Target, the UPF0102 protein ENR17_00985 from Bacteroidota: MPSNLETGKQGEQIATEFLEAKGWRIAERNWRAGRGEIDLIAWAEERLLVFVEVKTRAGDGFGGPEEAVDARKQDIMARTAGAYMEHIGYDWEIRFDIVAVLLKGDKVLEIRHVEDAFFPM

Starting binder, a nanobody: QVQLVESGGGLVQAGGSLRLSCAASGSIPIIIGMGWYRQAPGKQRELVAAIKSSGTTNYADSVKGRFTISRDNAKNTVYLQMNSLKPGDTAVYYCNLYGLKDYDVQYYWGQGTQVTVSS

Predicted structure:
């Protein structure tokens, strides 16, 4: 059986392929700055840079609604996104999304894409 | 650098309506989202409604169907149309802006506007 780490890496690969199938271009995986890490950074279109949190679950269903990113994680992700934008010199539109992947063993049961998932704090 | 000015609060009878405005001025950041929060005496501050950079909206369950958030990007202003007001809607309403300026996360809050709903 895959470990929790291997399940997370599997979920990230599935999310990558899912977004690429939508025509998005993946710019980075597991990009880090300071205390933060962003699972996927992708171009949804030329001037829309999307920072994606990948949620992977193993089992027969989601444990409830797509899990929200808590306030502290949102803040860390936003600061990490700012660092990435500075790194590439980008200052146009951004968005924060969640991609939730439900696995049963190696089988993908469901993928949910929550666009624009962050709330103001 | 950014200032948020709320207006439109006041006293209204139950069943009535109010429209809150929040105008952002100064050096406007890259907006992730804007919203309205409220805090009643003795309660925690809670999200009422949010509108995100994409135009997507979210509402607290207690206000769905009664409140509508909207945005005028040309004026950098967010509105909260509040209909069918109930005494339980009595609170101070705060505008919030969440964004990035000079690649740094910024949070801005208004001073708040009182809404009082009498029975």
């Amino acid at each position: 059986m895959p470990s929790n780490l291997e399940t997370g890496k599997q979920g990230e690969q599935i999310a990558t392929e899912f977004l690429e199938a939508k025509g998005w271009r993946i710019a980075e995986r597991n990009w880090r700055a300071g205390r933060g890490e962003i699972d996927l950074i992708a171009w949804a279109e030329e001037r829309l840079l999307v920072f994606v949190e990948v949620k992977t679950r193993a089992g027969d269903g989601f444990g409830g609604p797509e899990e929200a990113v808590d306030a502290r994680k949102q803040d860390i992700m936003a600061r990490t996104a700012g660092a990435y934008m500075e790194h590439i010199g980008y200052d146009w539109e951004i968005r924060f999304d969640i991609v939730a992947v439900l696995l049963k063993g190696d089988k993908v049961l469901e993928i949910r894409h929550v666009e624009d998932a962050f709330f103001p704090m | 650098q950014v200032q948020l000015v709320e207006s439109g609060g006041g006293l209204v009878q139950a069943g009535g309506s109010l429209r809150l405005s929040c105008a952002a001025s100064g050096s406007i950041p890259i907006i992730i989202g804007m919203g309205w929060y409220r805090q009643a005496p003795g309660k925690q501050r809670e999200l009422v409604a949010a509108i995100k950079s994409s135009g997507t909206t979210n509402y607290a369950d207690s206000v769905k169907g009664r409140f509508t958030i909207s945005r005028d990007n040309a004026k950098n202003t967010v509105y909260l149309q509040m209909n069918s007001l109930k005494p339980g809607d009595t609170a101070v309403y705060y505008c919030n802006l969440y964004g990035l300026k000079d690649y740094d996360v910024q949070y801005y809050w208004g001073q708040g506007t009182q809404v009082t709903v009498s029975s």

The target site combines a helical patch (Ala78, Gly82, Met85, Glu86), hydrophobic strand residues (Ile94, Phe96) and loops carrying Asp91, Asp116, Phe119 and Pro120. The nanobody meets it with its three binding loops, CDR1 to CDR3, and part of its framework. Numbering is sequential along each chain, not by an antibody scheme. All structures and outcomes here are computed predictions, not measurements.

Q: The binder's Lys52, in CDR2, hydrogen-bonds to the backbone of target Asp116 and rests against that residue and Phe119. Is the Lys52Ala candidate's predicted binding stronger or weaker than the starting design's?

A: Stronger, and it becomes the current lead. Alanine loses the hydrogen bond but touches both residues, suggesting that a long, flexible side chain fits awkwardly here despite its complementary charge.

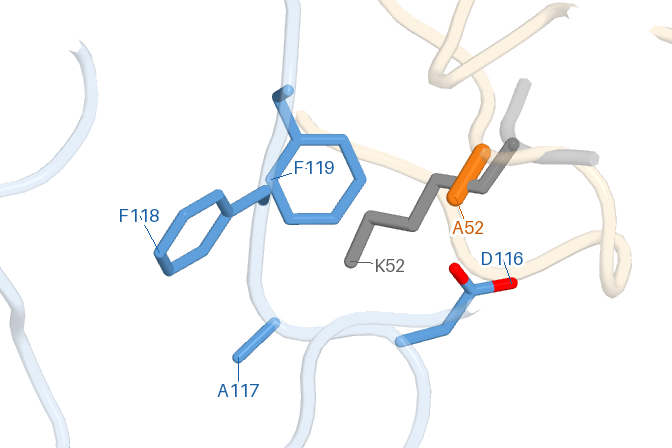
Lys52Ala beside target Asp116 and Phe119, with the old side chain gray, the new one orange and target residues blue. In every panel, a dashed line is a polar contact in that particular model; the text follows the consensus of the predictions, so the two can differ.

Q: In CDR3, Tyr98 lies against the target's Gln74, Phe119 and Pro120. Following Tyr98Phe, how does the binder compare with the current lead?

A: It is predicted to bind comparably, so tyrosine stays. Phenylalanine touches target Ala78 and Pro120, and the hydroxyl seems to add little at this stage.

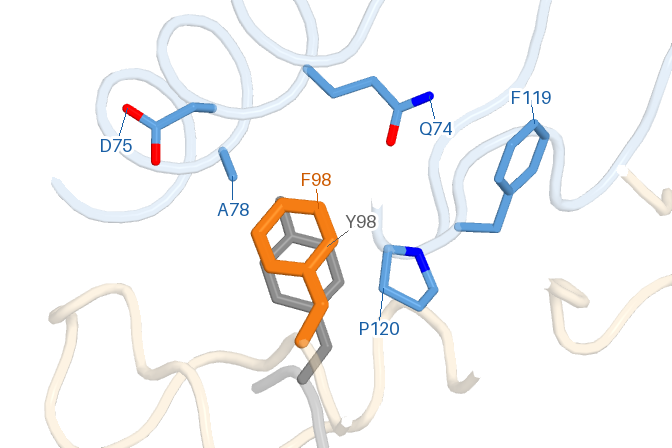
Tyr98Phe with target Gln74, Ala78, Phe119 and Pro120.

Q: Ile30 of CDR1 contacts target Asp91 and Ile94. With Ile30His, is binding tightened or loosened?

A: Loosened, by the look of the prediction, and the change is dropped. Histidine meets target Trp92 instead, while binder Tyr98 gains a hydrogen bond to the target's Gln74 backbone. A polar ring may suit this spot less than a hydrophobic branch.

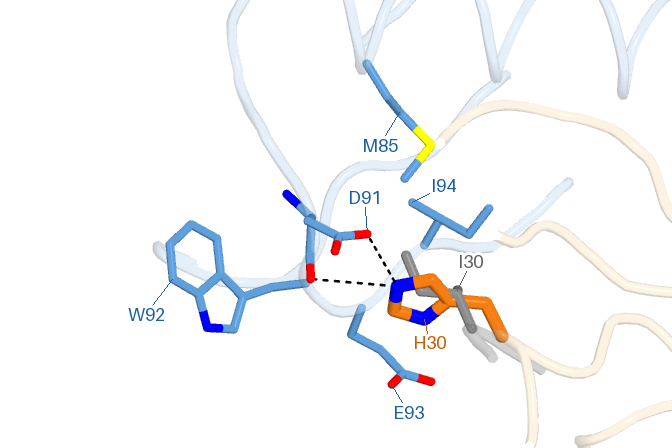
Ile30His near target Asp91, Trp92 and Ile94.

Q: Gly55 of CDR2 only grazes target Asp116. Which word fits the Gly55Asn candidate's predicted binding, stronger or weaker?

A: Neither; it is about equal, and glycine stays. Asparagine makes equally little contact, which probably explains the tie. A new hydrogen bond from binder Tyr103 to target Asp91 brings no evident benefit.

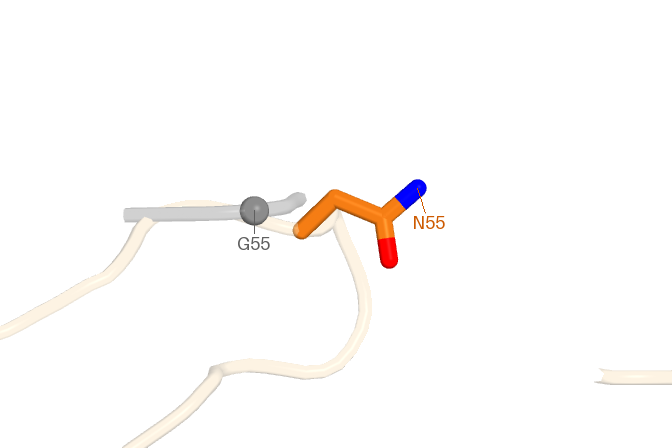
Gly55Asn, with no target residue close enough to draw.

Q: Leu100 of CDR3 brushes the target's Ala78, Gly82, Met85 and Ile94. How does Leu100Val compare with the current lead?

A: It is predicted to bind better and is carried forward. Valine settles onto target Met85 and Ile94. Binder Ile30 trades target Ile94 for Trp92, binder Ile32 picks up Ile94, and binder Leu47 reaches target Met121, though binder Ser54 loses its packing and backbone hydrogen bond with target Asp116. The shorter side chain may let the hydrophobic surfaces seat more closely.

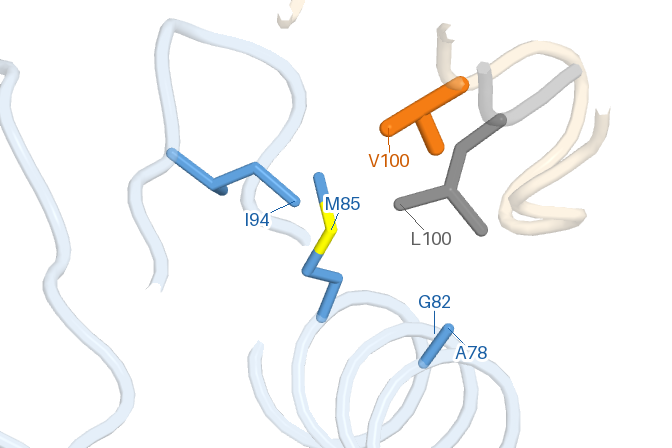
Leu100Val among target Ala78, Gly82, Met85 and Ile94.

Q: The CDR3 residue Tyr103 leans on Met85 and Glu86 of the target helix. Does Tyr103Asn tighten or loosen binding?

A: It loosens predicted binding greatly and is discarded. The candidate cannot be placed reliably on the target, so its contacts are unknown. A small amide probably cannot replace the ring's broad surface.

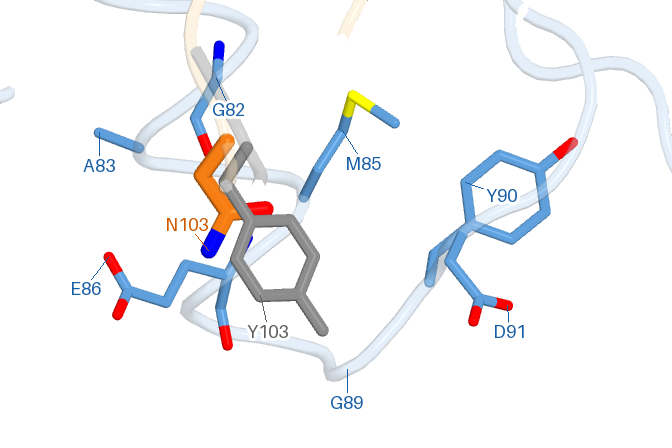
Tyr103Asn laid onto the earlier design's pose, near target Gly82, Met85 and Glu86.

Q: Tyr103Ser puts serine in place of the same ring over target Met85 and Glu86. Is predicted binding stronger or weaker than the current lead's?

A: Much weaker, so Tyr103 remains. Again no dependable binding arrangement emerges. Both small polar replacements fare badly, which points to the ring's bulk and reach as what matters.

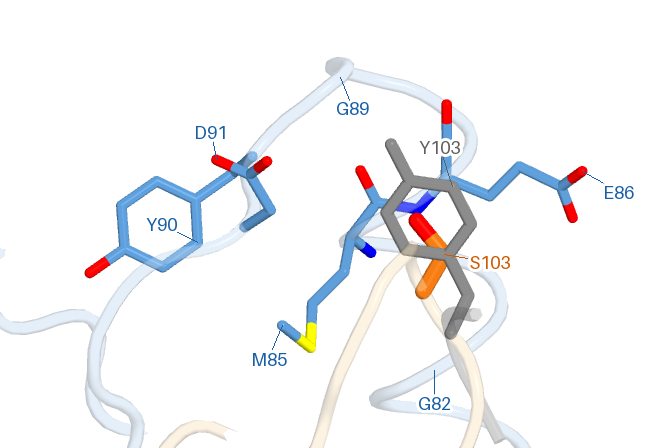
Tyr103Ser laid onto the earlier design's pose, near target Met85, Glu86 and Asp91.

Q: Thr56 of CDR2 hydrogen-bonds to target Asp116 and touches both it and Phe119. Following Thr56Pro, how does the binder compare with the current lead?

A: It is expected to bind worse, and threonine stays. Proline merely skims Asp116. Binder Leu47, Asn58 and Tyr98 lose contacts along the target's C-terminal loop, although binder Val105 and Tyr107 gain target Phe96 and Met121, respectively. The missing hydroxyl or proline's rigid backbone could be responsible.

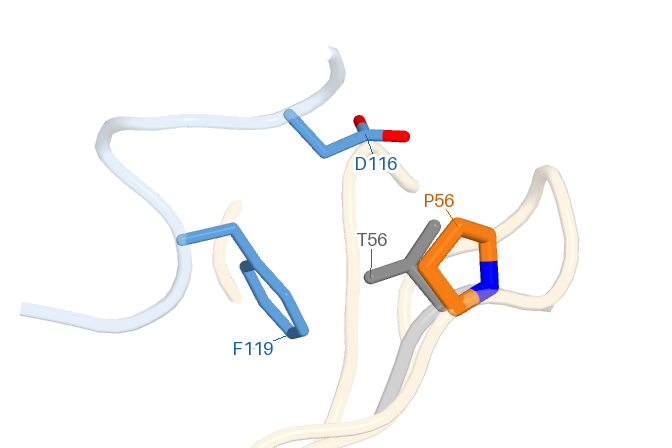
Thr56Pro beside target Asp116 and Phe119.

Q: Pro29 of CDR1 makes no lasting contact with the target. With Pro29Ser, is binding tightened or loosened?

A: Tightened, according to the prediction, and this becomes the current lead. Serine has no consistent contact either. Elsewhere, binder Asn58, Tyr103 and Val105 gain target Pro120, Gly82 and Phe96, respectively, while binder Ala52 eases off target Asp116 and Phe119. No direct contact explains the gain; a freer loop may let the binder resettle.

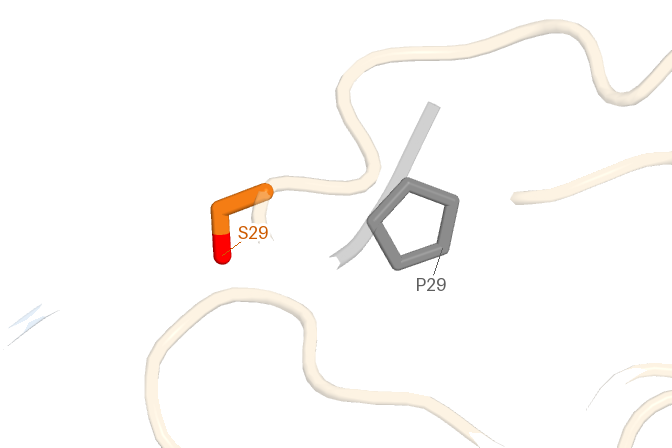
Pro29Ser, with no target residue near enough to show.

Q: Tyr107 of CDR3 hydrogen-bonds to the target's Phe118 backbone and lies against its Met121. Is the Tyr107Asp candidate's predicted binding stronger or weaker?

A: Far weaker, and it is set aside. Its placement on the target is uncertain. Aspartate likely lacks the reach for that bond and puts a charge beside hydrophobic groups.

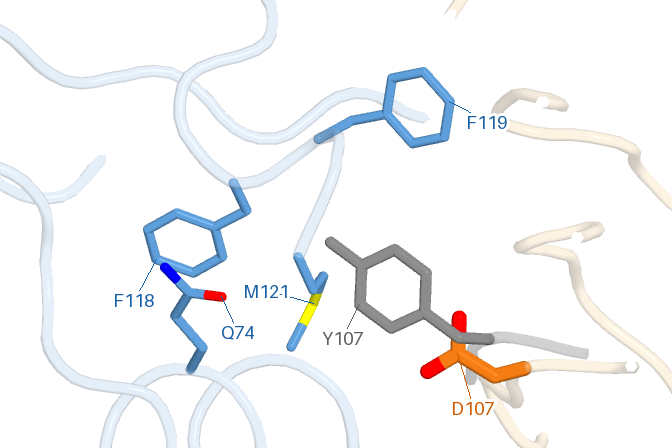
Tyr107Asp with target Gln74, Phe118, Phe119 and Met121.

Q: Ala52 of CDR2 now sits only lightly against target Asp116 and Phe119. How does Ala52Val compare with the current lead?

A: It is predicted to bind better and is kept. Valine presses against Asp116, and binder Tyr107 adds a hydrogen bond to target Gln74 and contact with Phe119. Valine plausibly fills space that alanine leaves empty, without lysine's length.

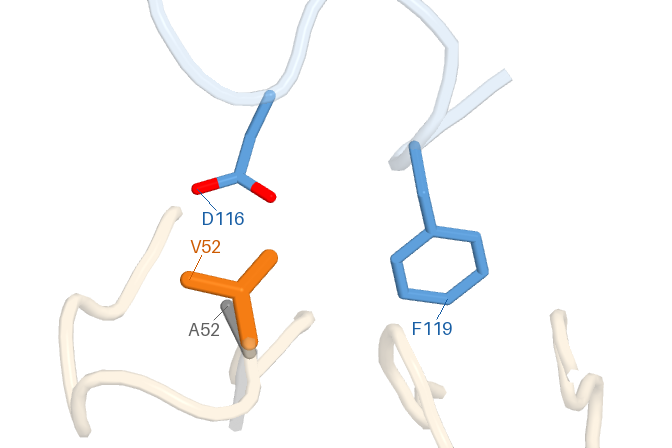
Ala52Val beside target Asp116 and Phe119.

Q: Tyr98 of CDR3 now nestles among the target's Phe96, Phe118 and Phe119. Does Tyr98Leu tighten or loosen binding?

A: It loosens modelled binding, so tyrosine stays. Leucine keeps Phe118 and Phe119 but loses Phe96, while binder Val105 gains target Ile94. Since phenylalanine is tolerated in an earlier candidate, this aromatic cluster seems to prefer a ring.

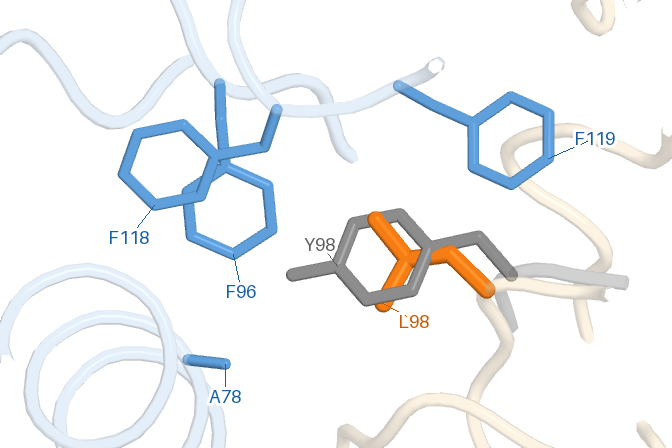
Tyr98Leu among target Phe96, Phe118 and Phe119.

Q: Ala50 of CDR2 tucks against target Phe119 and Pro120. Which word fits the Ala50Gly candidate's predicted binding, stronger or weaker?

A: Weaker, and alanine is retained. Glycine hardly reaches either residue. Binder Tyr98 also loses target Phe118, binder Trp109 loses target Met121, and binder Tyr107 no longer bonds to target Gln74. The methyl group appears to support packing along the C-terminal loop.

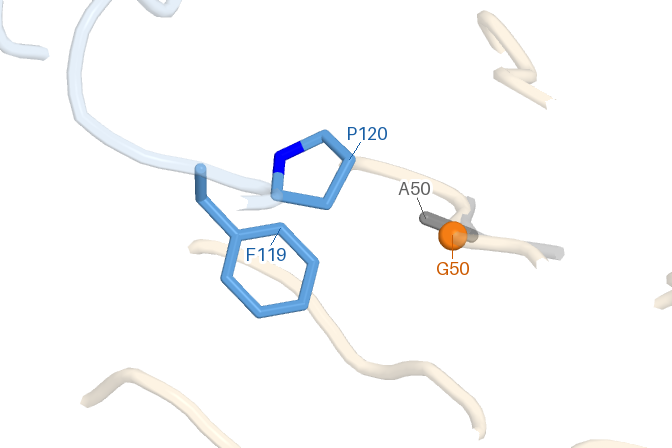
Ala50Gly beside target Phe119 and Pro120.

Q: Ser53 of CDR2 hydrogen-bonds to target Glu93. Following Ser53Val, how does the binder compare with the current lead?

A: It is predicted to bind worse, so serine stays. Valine touches Glu93 without bonding to it, and binder Tyr107 loses its bond to target Gln74. The carboxylate presumably prefers a hydroxyl to a hydrocarbon neighbor.

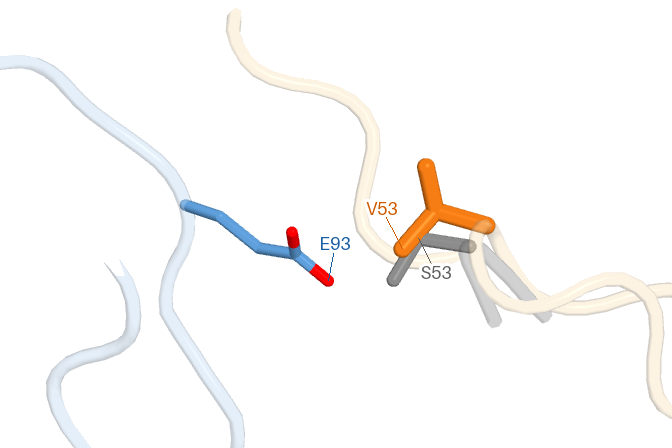
Ser53Val next to target Glu93.

Q: Val100 of CDR3 rests on target Met85 and Ile94. With Val100Ile, is binding tightened or loosened?

A: Greatly loosened in the prediction, so valine remains. The binder shifts, and isoleucine only grazes target Ala78, Met85 and Ile94. Binder Ile32, Leu47 and Ser53 lose their holds on target Ile94, Pro120 and Glu93, respectively, while binder Tyr37 and Ser54 gain hydrogen bonds to the target's Pro120 backbone and Asp116. Leucine and isoleucine both trail valine, suggesting that an extra carbon is too much here.

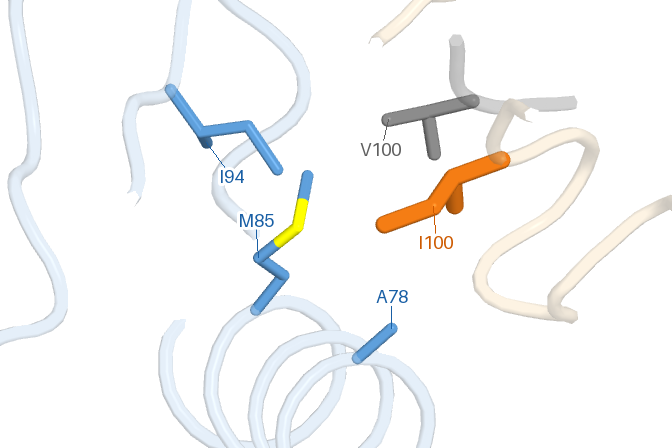
Val100Ile with target Ala78, Met85 and Ile94.

Q: Ile32 of CDR1 covers Ile94 and Phe96 on the target strand. Is the Ile32Tyr candidate's predicted binding stronger or weaker?

A: Much weaker, and the change is dropped. There is no trustworthy arrangement to inspect, but the larger ring may overcrowd a snug hydrophobic contact.

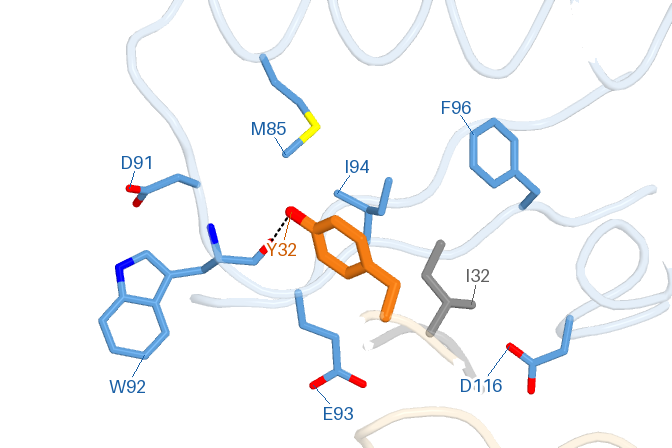
Ile32Tyr near target Met85, Ile94, Phe96 and Asp116.

Q: Ile31 of CDR1 has only a glancing contact with target Glu93. How does Ile31Val compare with the current lead?

A: It is expected to bind comparably, and isoleucine stays. Valine touches Glu93 just as faintly, so the lost carbon probably contributes little.

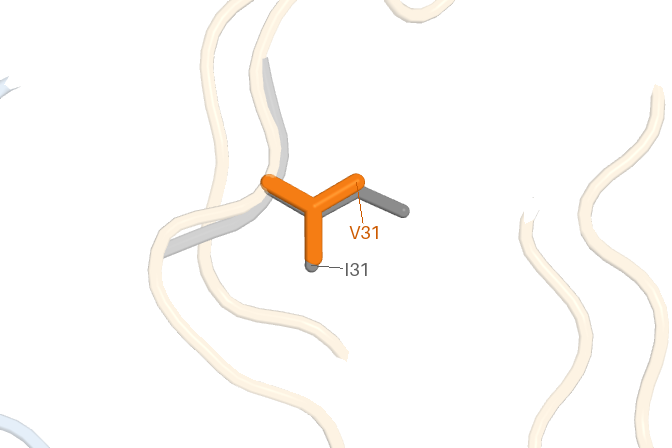
Ile31Val, with no target residue close enough to draw.

The best design overall combines Pro29Ser, Lys52Val (by way of alanine) and Leu100Val. It has a confidently modelled interface and is predicted to bind far better than the starting nanobody.

Its sequence: QVQLVESGGGLVQAGGSLRLSCAASGSISIIIGMGWYRQAPGKQRELVAAIVSSGTTNYADSVKGRFTISRDNAKNTVYLQMNSLKPGDTAVYYCNLYGVKDYDVQYYWGQGTQVTVSS

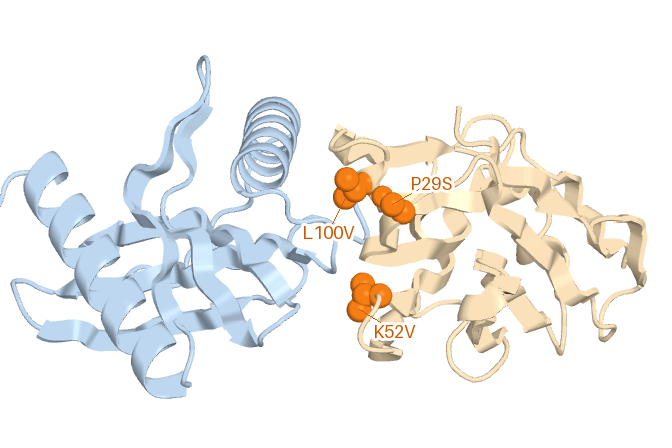
The whole final complex, with the target pale blue, the binder pale orange and side chains that differ from the start as orange spheres.

Against this target, the predictions favor closely fitted hydrophobic side chains flanked by aromatic rings. Binder Ile32 and Val100 cover the target's Met85, Ile94 and Phe96, and the larger residues tried there fare worse. Rings are favored at binder position 98 for the target's phenylalanine cluster, at 103 for the helix, and at 107, where tyrosine both packs and hydrogen-bonds.

In CDR2, the predictions favor compact nonpolar side chains at 50 and 52, and hydroxyls at 53 and 56 near the target's Glu93 and Asp116. In CDR1, they prefer isoleucine to histidine at 30 and serine to proline at 29, the latter apparently for indirect reasons. They argue against replacing the CDR3 tyrosines with small polar or charged residues, stripping the methyl from position 50, or putting proline at 56.